A leucine flanked by a serine and a histidine sat at the heart of this site, in a loop of the target, amicyanin, a small copper protein from Pseudomonadota.

Target sequence: MNITLIRQCARQLAIALAIKGLVGAMPSACAEEPAQQVAAVSAPVVSIDNFAFNKDTLTVPAGTKVTWTNHDDMLHTIVDETKSFKSDPLDSGDSFSHVFDKPGTYKYFCSLHPHMTGTIIVQ

The binder was a nanobody (VHH), which started as: EVQLVESGGGVVQPGRSLRLSCAASGFTFSSAWMHWVRQAPGKGLEWIGNIIDRGYTFYNPSLKSLVTISRDDSTNTLYLQMNSLRAEDTAIYYCARMGPGGSFPRGGFDSWGKGTLVTVSS

Co-folded model of the target and the binder:
């Protein structure tokens, strides 16, 4: 049902050219953009489960807070290869968060499990 | 060819501090992920912490306030500083190198020392 989102504000889908006859009526269709409203309040969560990050590559806008949550019954860590962030060991149920303000590619790993790696792409 | 030799163990009174050393040879020490583990009498192995090639240290949460791990890459030596020792810290202490396919805590340490005994007794 994503076609309904296409009918959102003309500005969003370049319908501005086609709404010339409707401008006098009303642009209330802009209020039908629920996916954008949901995205504005959500922060991405990377789950650590079965010795893996559930999103091995995650792309986010600059300014996004990313949260890692450990669902294993083993200790894990989140360590950036370029030293931008480093967690303490996370017990089961523990979380670690980091705000990515600067665009770039951030490769990270678990310092306890050499093959557990992930990437955050900040645009 | 790889050798890890622990030293500095002995009998120590409760409440004292002790520094253990691990002399390493036969590999590129500066790039290795090095761990300290211990085994109390009749118990399984307990991970103390590690230090990776960029100098970051990570500790068992239950021991974090009592121990410090450091390395000297110019002398190929790994250190464990232990403070406020208790009788329950009596154990054989091992240094170990994480192998490329290793997975804490299930193993994958590809080299171990023979251990040094620490006895905390009044």
């Amino acid at each position: 049902m994503n076609i309904t989102l296409i009918r959102q504000c003309a500005r969003q889908l370049a319908i501005a050219l086609a709404i010339k006859g409707l401008v006098g009526a009303m642009p209330s269709a802009c209020a039908e953009e629920p996916a954008q409203q949901v995205a504005a309040v959500s922060a991405p969560v990377v789950s650590i489960d079965n010795f893996a990050f559930n999103k091995d590559t995650l792309t986010v806008p600059a300014g996004t807070k990313v949260t890692w949550t450990n669902h294993d019954d083993m200790l894990h860590t989140i360590v950036d290869e370029t030293k931008s962030f480093k967690s303490d060991p996370l017990d089961s149920g523990d979380s670690f968060s980091h705000v990515f303000d600067k665009p770039g590619t951030y490769k990270y790993f678990c310092s306890l499990h050499p093959h557990m790696t992930g990437t955050i792409i900040v645009q | 060819e790889v050798q890890l030799v622990e030293s500095g163990g002995g009998v120590v009174q409760p409440g004292r501090s002790l520094r253990l050393s691990c002399a390493a040879s036969g590999f590129t020490f500066s790039s290795a992920w090095m761990h300290w583990v211990r085994q109390a009498p009749g118990k399984g192995l307990e991970w103390i912490g590690n230090i990776i090639d960029r100098g970051y240290t990570f500790y068992n949460p239950s021991l974090k306030s009592l121990v410090t791990i450091s390395r000297d890459d110019s002398t190929n030596t790994l250190y464990l500083q232990m403070n406020s020792l208790r009788a329950e810290d009596t154990a054989i202490y091992y240094c170990a190198r994480m192998g490329p396919g290793g997975s804490f805590p299930r193993g994958g340490f590809d080299s171990w020392g023979k251990g040094t005994l620490v006895t905390v007794s009044s």

Every structure and binding effect here came from computed models of the complex, not from measurement. Numbering is sequential along each chain and follows no antibody scheme.

In the starting model, the binder's Trp47 and Phe104 lay against that leucine, Leu112. Binder Trp33 and Ile52 covered target Phe109 and Ser111, while binder Tyr56 and Phe58 reached target Val79 and Lys86. Each mutant was built on the best design so far and compared with it.

The Y56R/S103A mutant was predicted to perform far worse than the starting design. In CDR2, Tyr56 had rested on target Val79, Lys83 and Lys86, whereas Ser103 in CDR3 only grazed the target. The mutant could not be placed reliably. An arginine between two lysines may have been repelled, but neither mutation was tested alone.

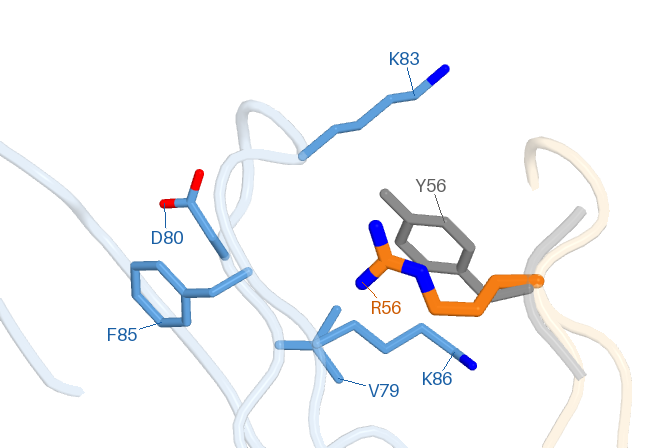
Y56R overlaid on the earlier pose, with the old side chain gray, the new one orange, and target residues including Val79, Lys83 and Lys86 blue. Here and below, any dashes link polar atoms that lie close in one sampled model; the text goes by what most predictions agree on, which may be fewer bonds.

Per the model, F29I/F104L probably left affinity about the same, and it was not kept. Position 29 in CDR1 made no steady contact either way. In CDR3, Leu104 preserved the packing on target Leu112 and the backbone hydrogen bond to His113, suggesting that another sizeable hydrophobic residue could serve there. Binder Arg54 lost its hydrogen bond to the backbone of target Glu81.

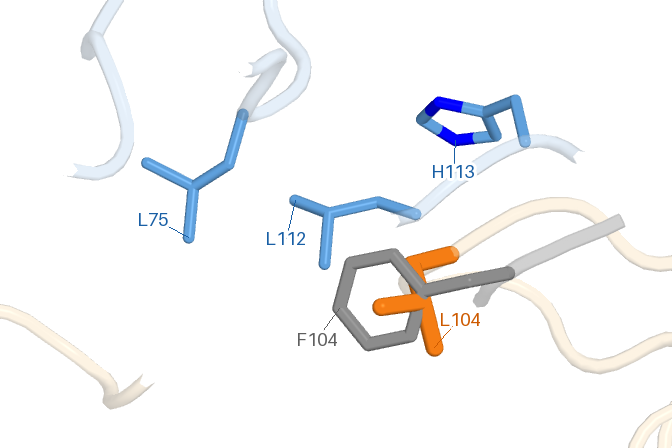
F104L beside target Leu75, Leu112 and His113.

The modeled complex suggested that R54K left binding essentially unchanged, so the starting design stayed. Arg54 in CDR2 had bonded to target Glu81 and leaned on Phe109, while the lysine merely brushed target Lys83. The arginine's contacts were apparently worth little.

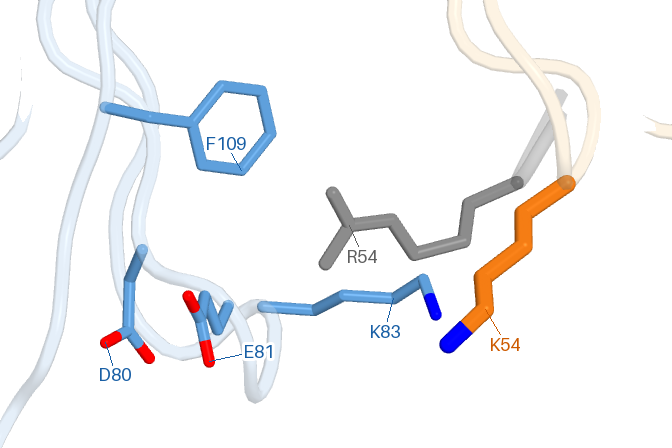
R54K near target Glu81, Lys83 and Phe109.

The T57A/G101S form performed better in the prediction and became the best design so far. Before and after, position 57 in CDR2 only skimmed target Lys86, as position 101 in CDR3 did target His115. The contacts did not explain the gain.

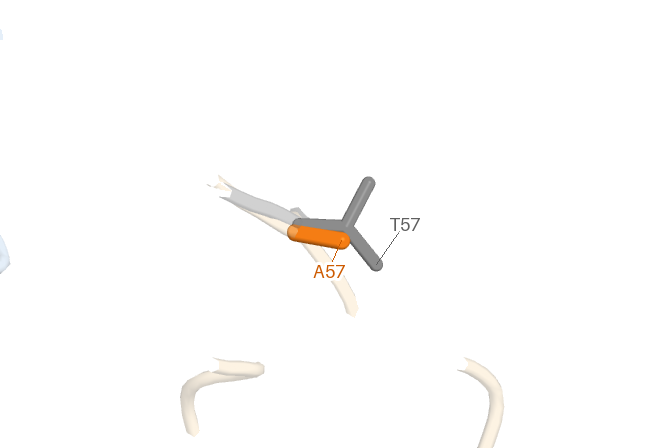
T57A, with no target residue close enough to draw.

P105G probably boosted affinity further, according to the model, and was carried forward. Pro105 in CDR3 had packed against target Met74, which the glycine hardly reached. Instead, binder Phe104 picked up target Met74, and binder Phe58 gained target Pro89. Removing the rigid proline may have let the loop seat its neighboring aromatic ring more fully.

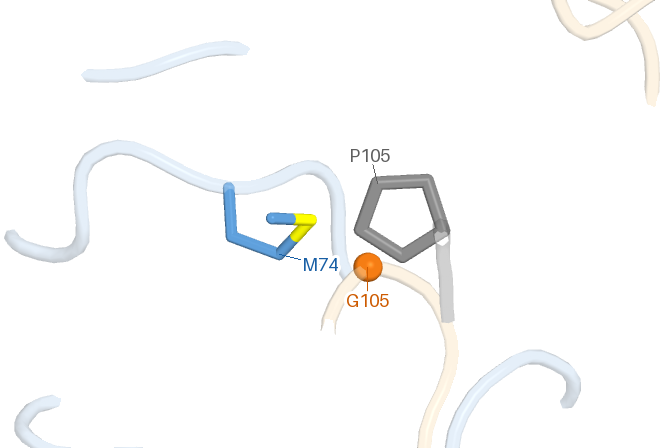
P105G next to target Met74.

Modeling indicated that W33F/G102S loosened binding greatly. Trp33 in CDR1 had spanned target Phe109, Ser111, Leu112 and Pro114, while Gly102 in CDR3 just touched that proline. No dependable pose emerged. A smaller ring might cover this loop poorly, although losing the flexible glycine could also have mattered.

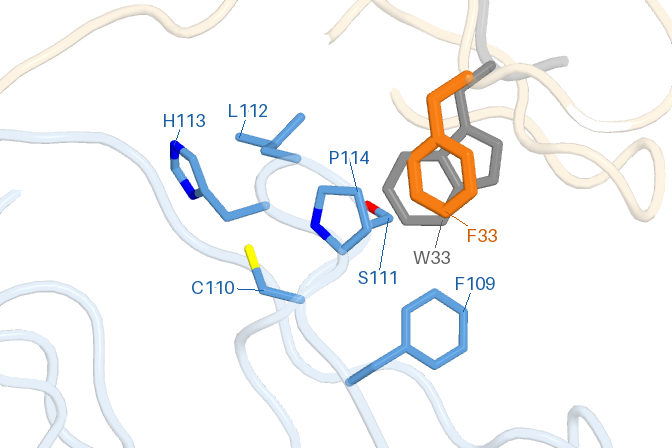
W33F at the target segment from Phe109 to Pro114.

Against the target, Y56R/F104I was computed to perform far worse, with no trustworthy placement. By now, binder Phe104 packed against target Met74, Leu112 and His113 and used its backbone to hydrogen-bond to the latter two. A beta-branched isoleucine might fit that arrangement badly, but the mutant also put arginine back beside the target's lysines, so the cause remained ambiguous.

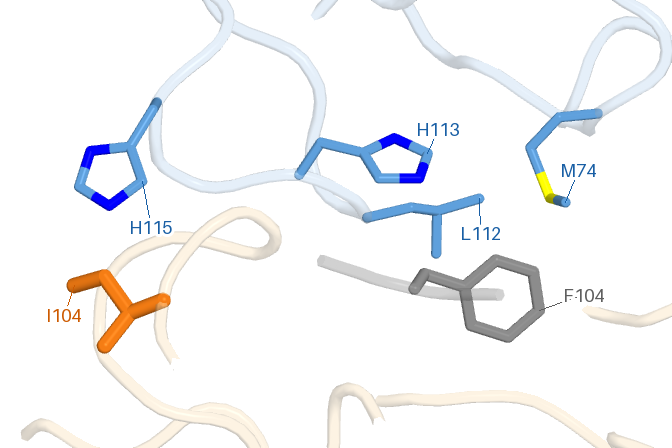
F104I overlaid on the earlier pose, near target Met74, Leu112 and His113.

Per the model, R54K/Y56W probably raised affinity, and both mutations were kept. Lys54 made no steady contact, giving up the arginine's packing on target Phe109. Trp56 covered the same target residues as the tyrosine (Val79, Lys83 and Lys86) with a broader ring, well suited to valine and the hydrocarbon stems of lysines. Binder Asp53 gained a salt bridge to target Lys83, and the backbone of binder Ala57 gained a hydrogen bond to target Lys86. Since R54K alone had been neutral, albeit in an earlier background, the tryptophan was the likelier contributor.

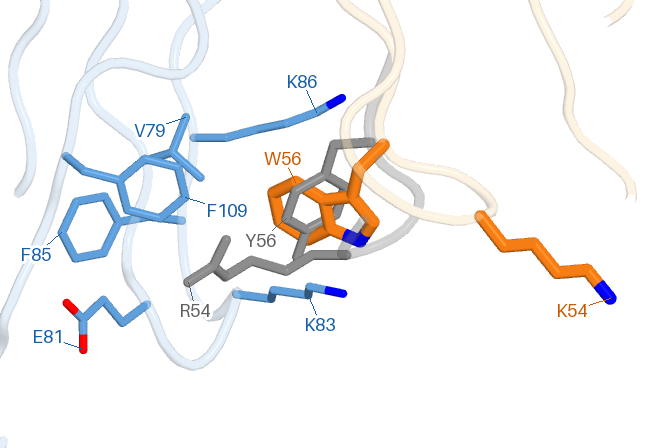
Y56W and R54K with target Val79, Lys83, Lys86 and Phe109.

The modeling pointed to much looser binding for F58R/G105S and found no convincing pose. Phe58 in CDR2 had nestled among target Thr77, Val79, Lys86, Pro89 and Ser111, whereas Gly105 scarcely met target Met74. Burying a positive charge beside a lysine was a plausible problem, though the serine could have contributed.

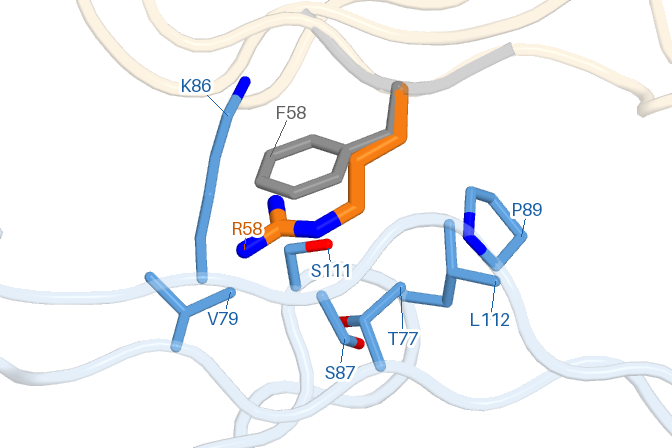
F58R overlaid on the earlier pose, among target Thr77, Val79, Lys86 and Pro89.

The F58L form was predicted to do far worse than the best design so far. It could not be positioned with confidence, and here a single mutation was responsible. Hydrophobicity alone seemed insufficient, perhaps because leucine lacks the flat face and reach that had spanned target Val79, Pro89 and Ser111.

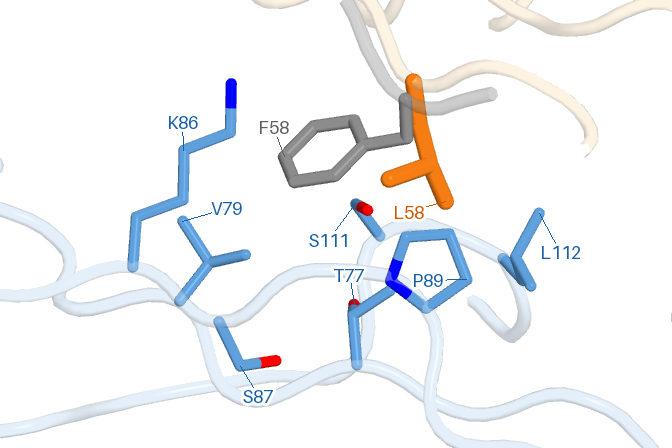
F58L among target Thr77, Val79, Pro89 and Ser111.

F58E probably lowered affinity sharply, according to the model. The glutamate formed a salt bridge with target Lys86, hydrogen-bonded to Ser111 and touched Thr77 and Leu112, but abandoned Val79 and Pro89. The binder also lost the Asp53 salt bridge, the Ala57 hydrogen bond and Trp33's packing on target Phe109. The new polar contacts apparently could not repay these losses and the cost of stripping water from a charge.

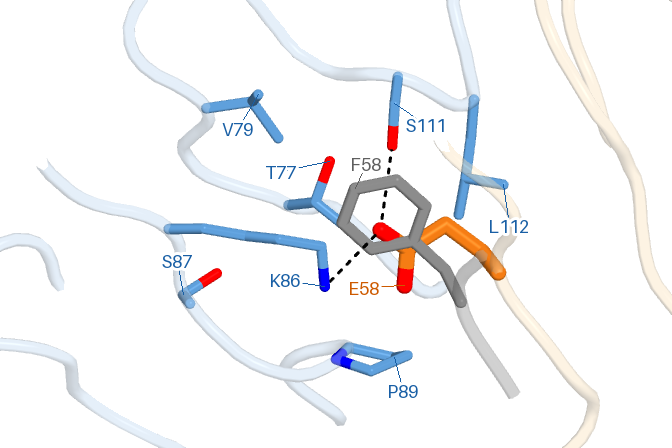
F58E with target Thr77, Lys86, Ser111 and Leu112.

The modeled complex suggested that M98I/G105S, both in CDR3, loosened binding. Met98 had only grazed target Leu112; now Ile98 packed against target Pro114, and Ser105 against target Met74. However, the backbone hydrogen bonds from binder Ala57 to target Lys86 and from binder Phe104 to target His113 disappeared. The added packing may have nudged the backbone out of position.

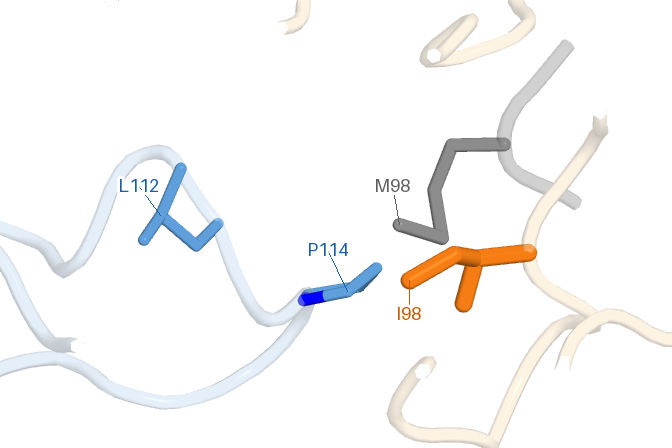
M98I near target Leu112 and Pro114.

The W56D/F104V form fared far worse in the calculation and had no reliable pose. It removed both the ring lying on target Val79, Lys83 and Lys86 and the ring lying on target Met74, Leu112 and His113. Any attraction between aspartate and the lysines was apparently too little to compensate for the combined loss.

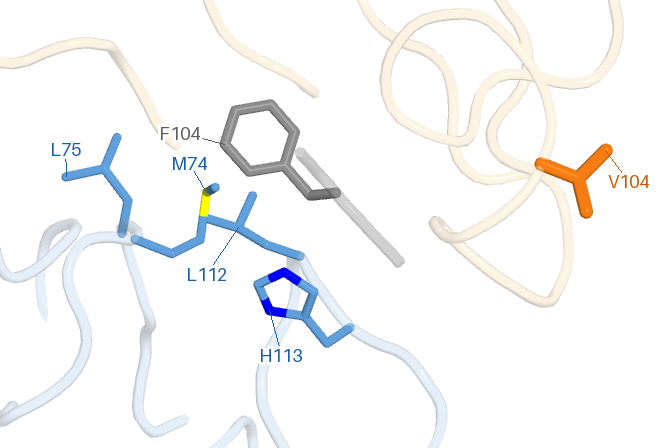
F104V overlaid on the earlier pose, beside target Met74, Leu75, Leu112 and His113.

Per the model, A57M/F104S probably cut affinity severely. Neither new residue held a steady contact, so position 57's bond to target Lys86 and position 104's hold on the target's Leu112 loop were gone. The binder shifted, its Trp56 moving from target Val79 to Phe109 and its Asp53 salt bridge breaking. Losing a hydrophobic anchor could explain this, as could added bulk at 57.

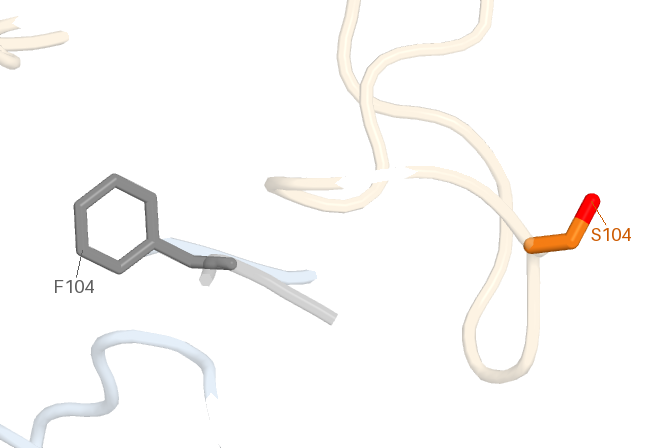
F104S with the old binder overlaid on the new pose and no target residue close enough to draw.

The predicted complex implied much weaker binding for W33Y/W56Y. Tyr33 retained target Phe109, Ser111 and Pro114 but lost Leu112, while Tyr56 touched the same residues as the tryptophan. Both rings had shrunk, but the small change in contacts did not fully explain so large a drop.

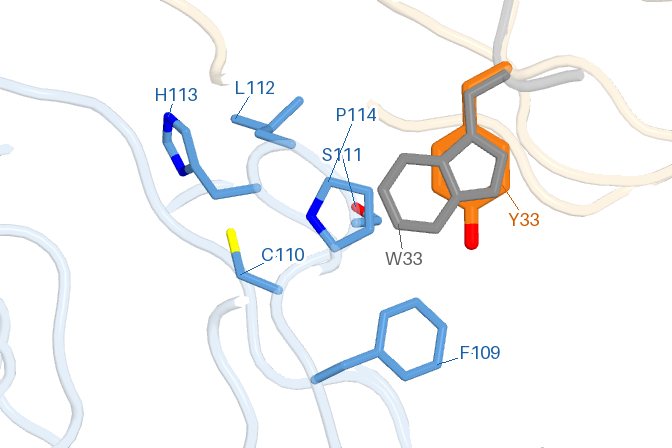
W33Y facing target Phe109, Ser111, Leu112 and Pro114.

W33Y/D53N was expected to perform far worse than the best design so far. In a shifted pose, Tyr33 traded target Phe109 for His113, and neutral Asn53 in CDR2 lost the salt bridge to target Lys83. Binder His35 gained contact with target Leu112, but binder Trp56 left target Val79 and Lys86 for Phe109, and the Ala57 hydrogen bond vanished. Either mutation could have started the slide.

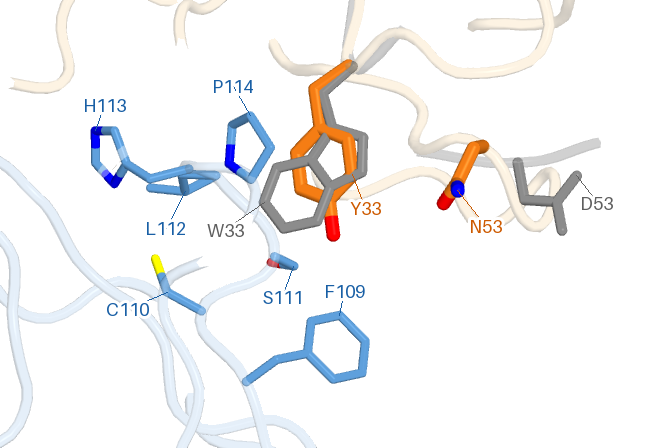
W33Y and D53N, with the target segment from Phe109 to Pro114.

The best design overall carried R54K/Y56W/T57A/G101S/P105G. It had a confidently modeled interface and was predicted to bind far better than the start.

Final sequence: EVQLVESGGGVVQPGRSLRLSCAASGFTFSSAWMHWVRQAPGKGLEWIGNIIDKGWAFYNPSLKSLVTISRDDSTNTLYLQMNSLRAEDTAIYYCARMGPSGSFGRGGFDSWGKGTLVTVSS

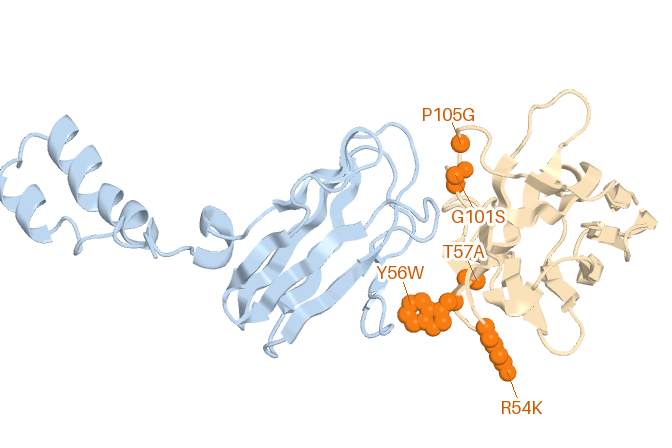
The whole final complex, with the target pale blue, the binder pale orange and the side chains that differ from the start as orange spheres.

The predictions favored a binder that covered this site with large, mostly aromatic side chains. That meant tryptophan at 33 over the target's Phe109 to Pro114 segment, tryptophan at 56 across target Val79, Lys83 and Lys86, and, most directly shown, phenylalanine at 58 against target Thr77, Val79 and Pro89. Binder position 104 suited phenylalanine against target Leu112, with leucine tolerated in the starting background, and glycine was preferred next to it at 105.

Around that core, the favored design paired binder Asp53 with target Lys83 and binder Lys64 with target Asp88. It also kept the packing of binder Trp47 and Ile52 and the hydrogen bonds to target Lys86, Ser111 and His113. The models argued against leucine or a charge at 58 and, on the weaker evidence of paired mutations, against smaller rings at 33, charges at 56, and small or beta-branched residues at 104.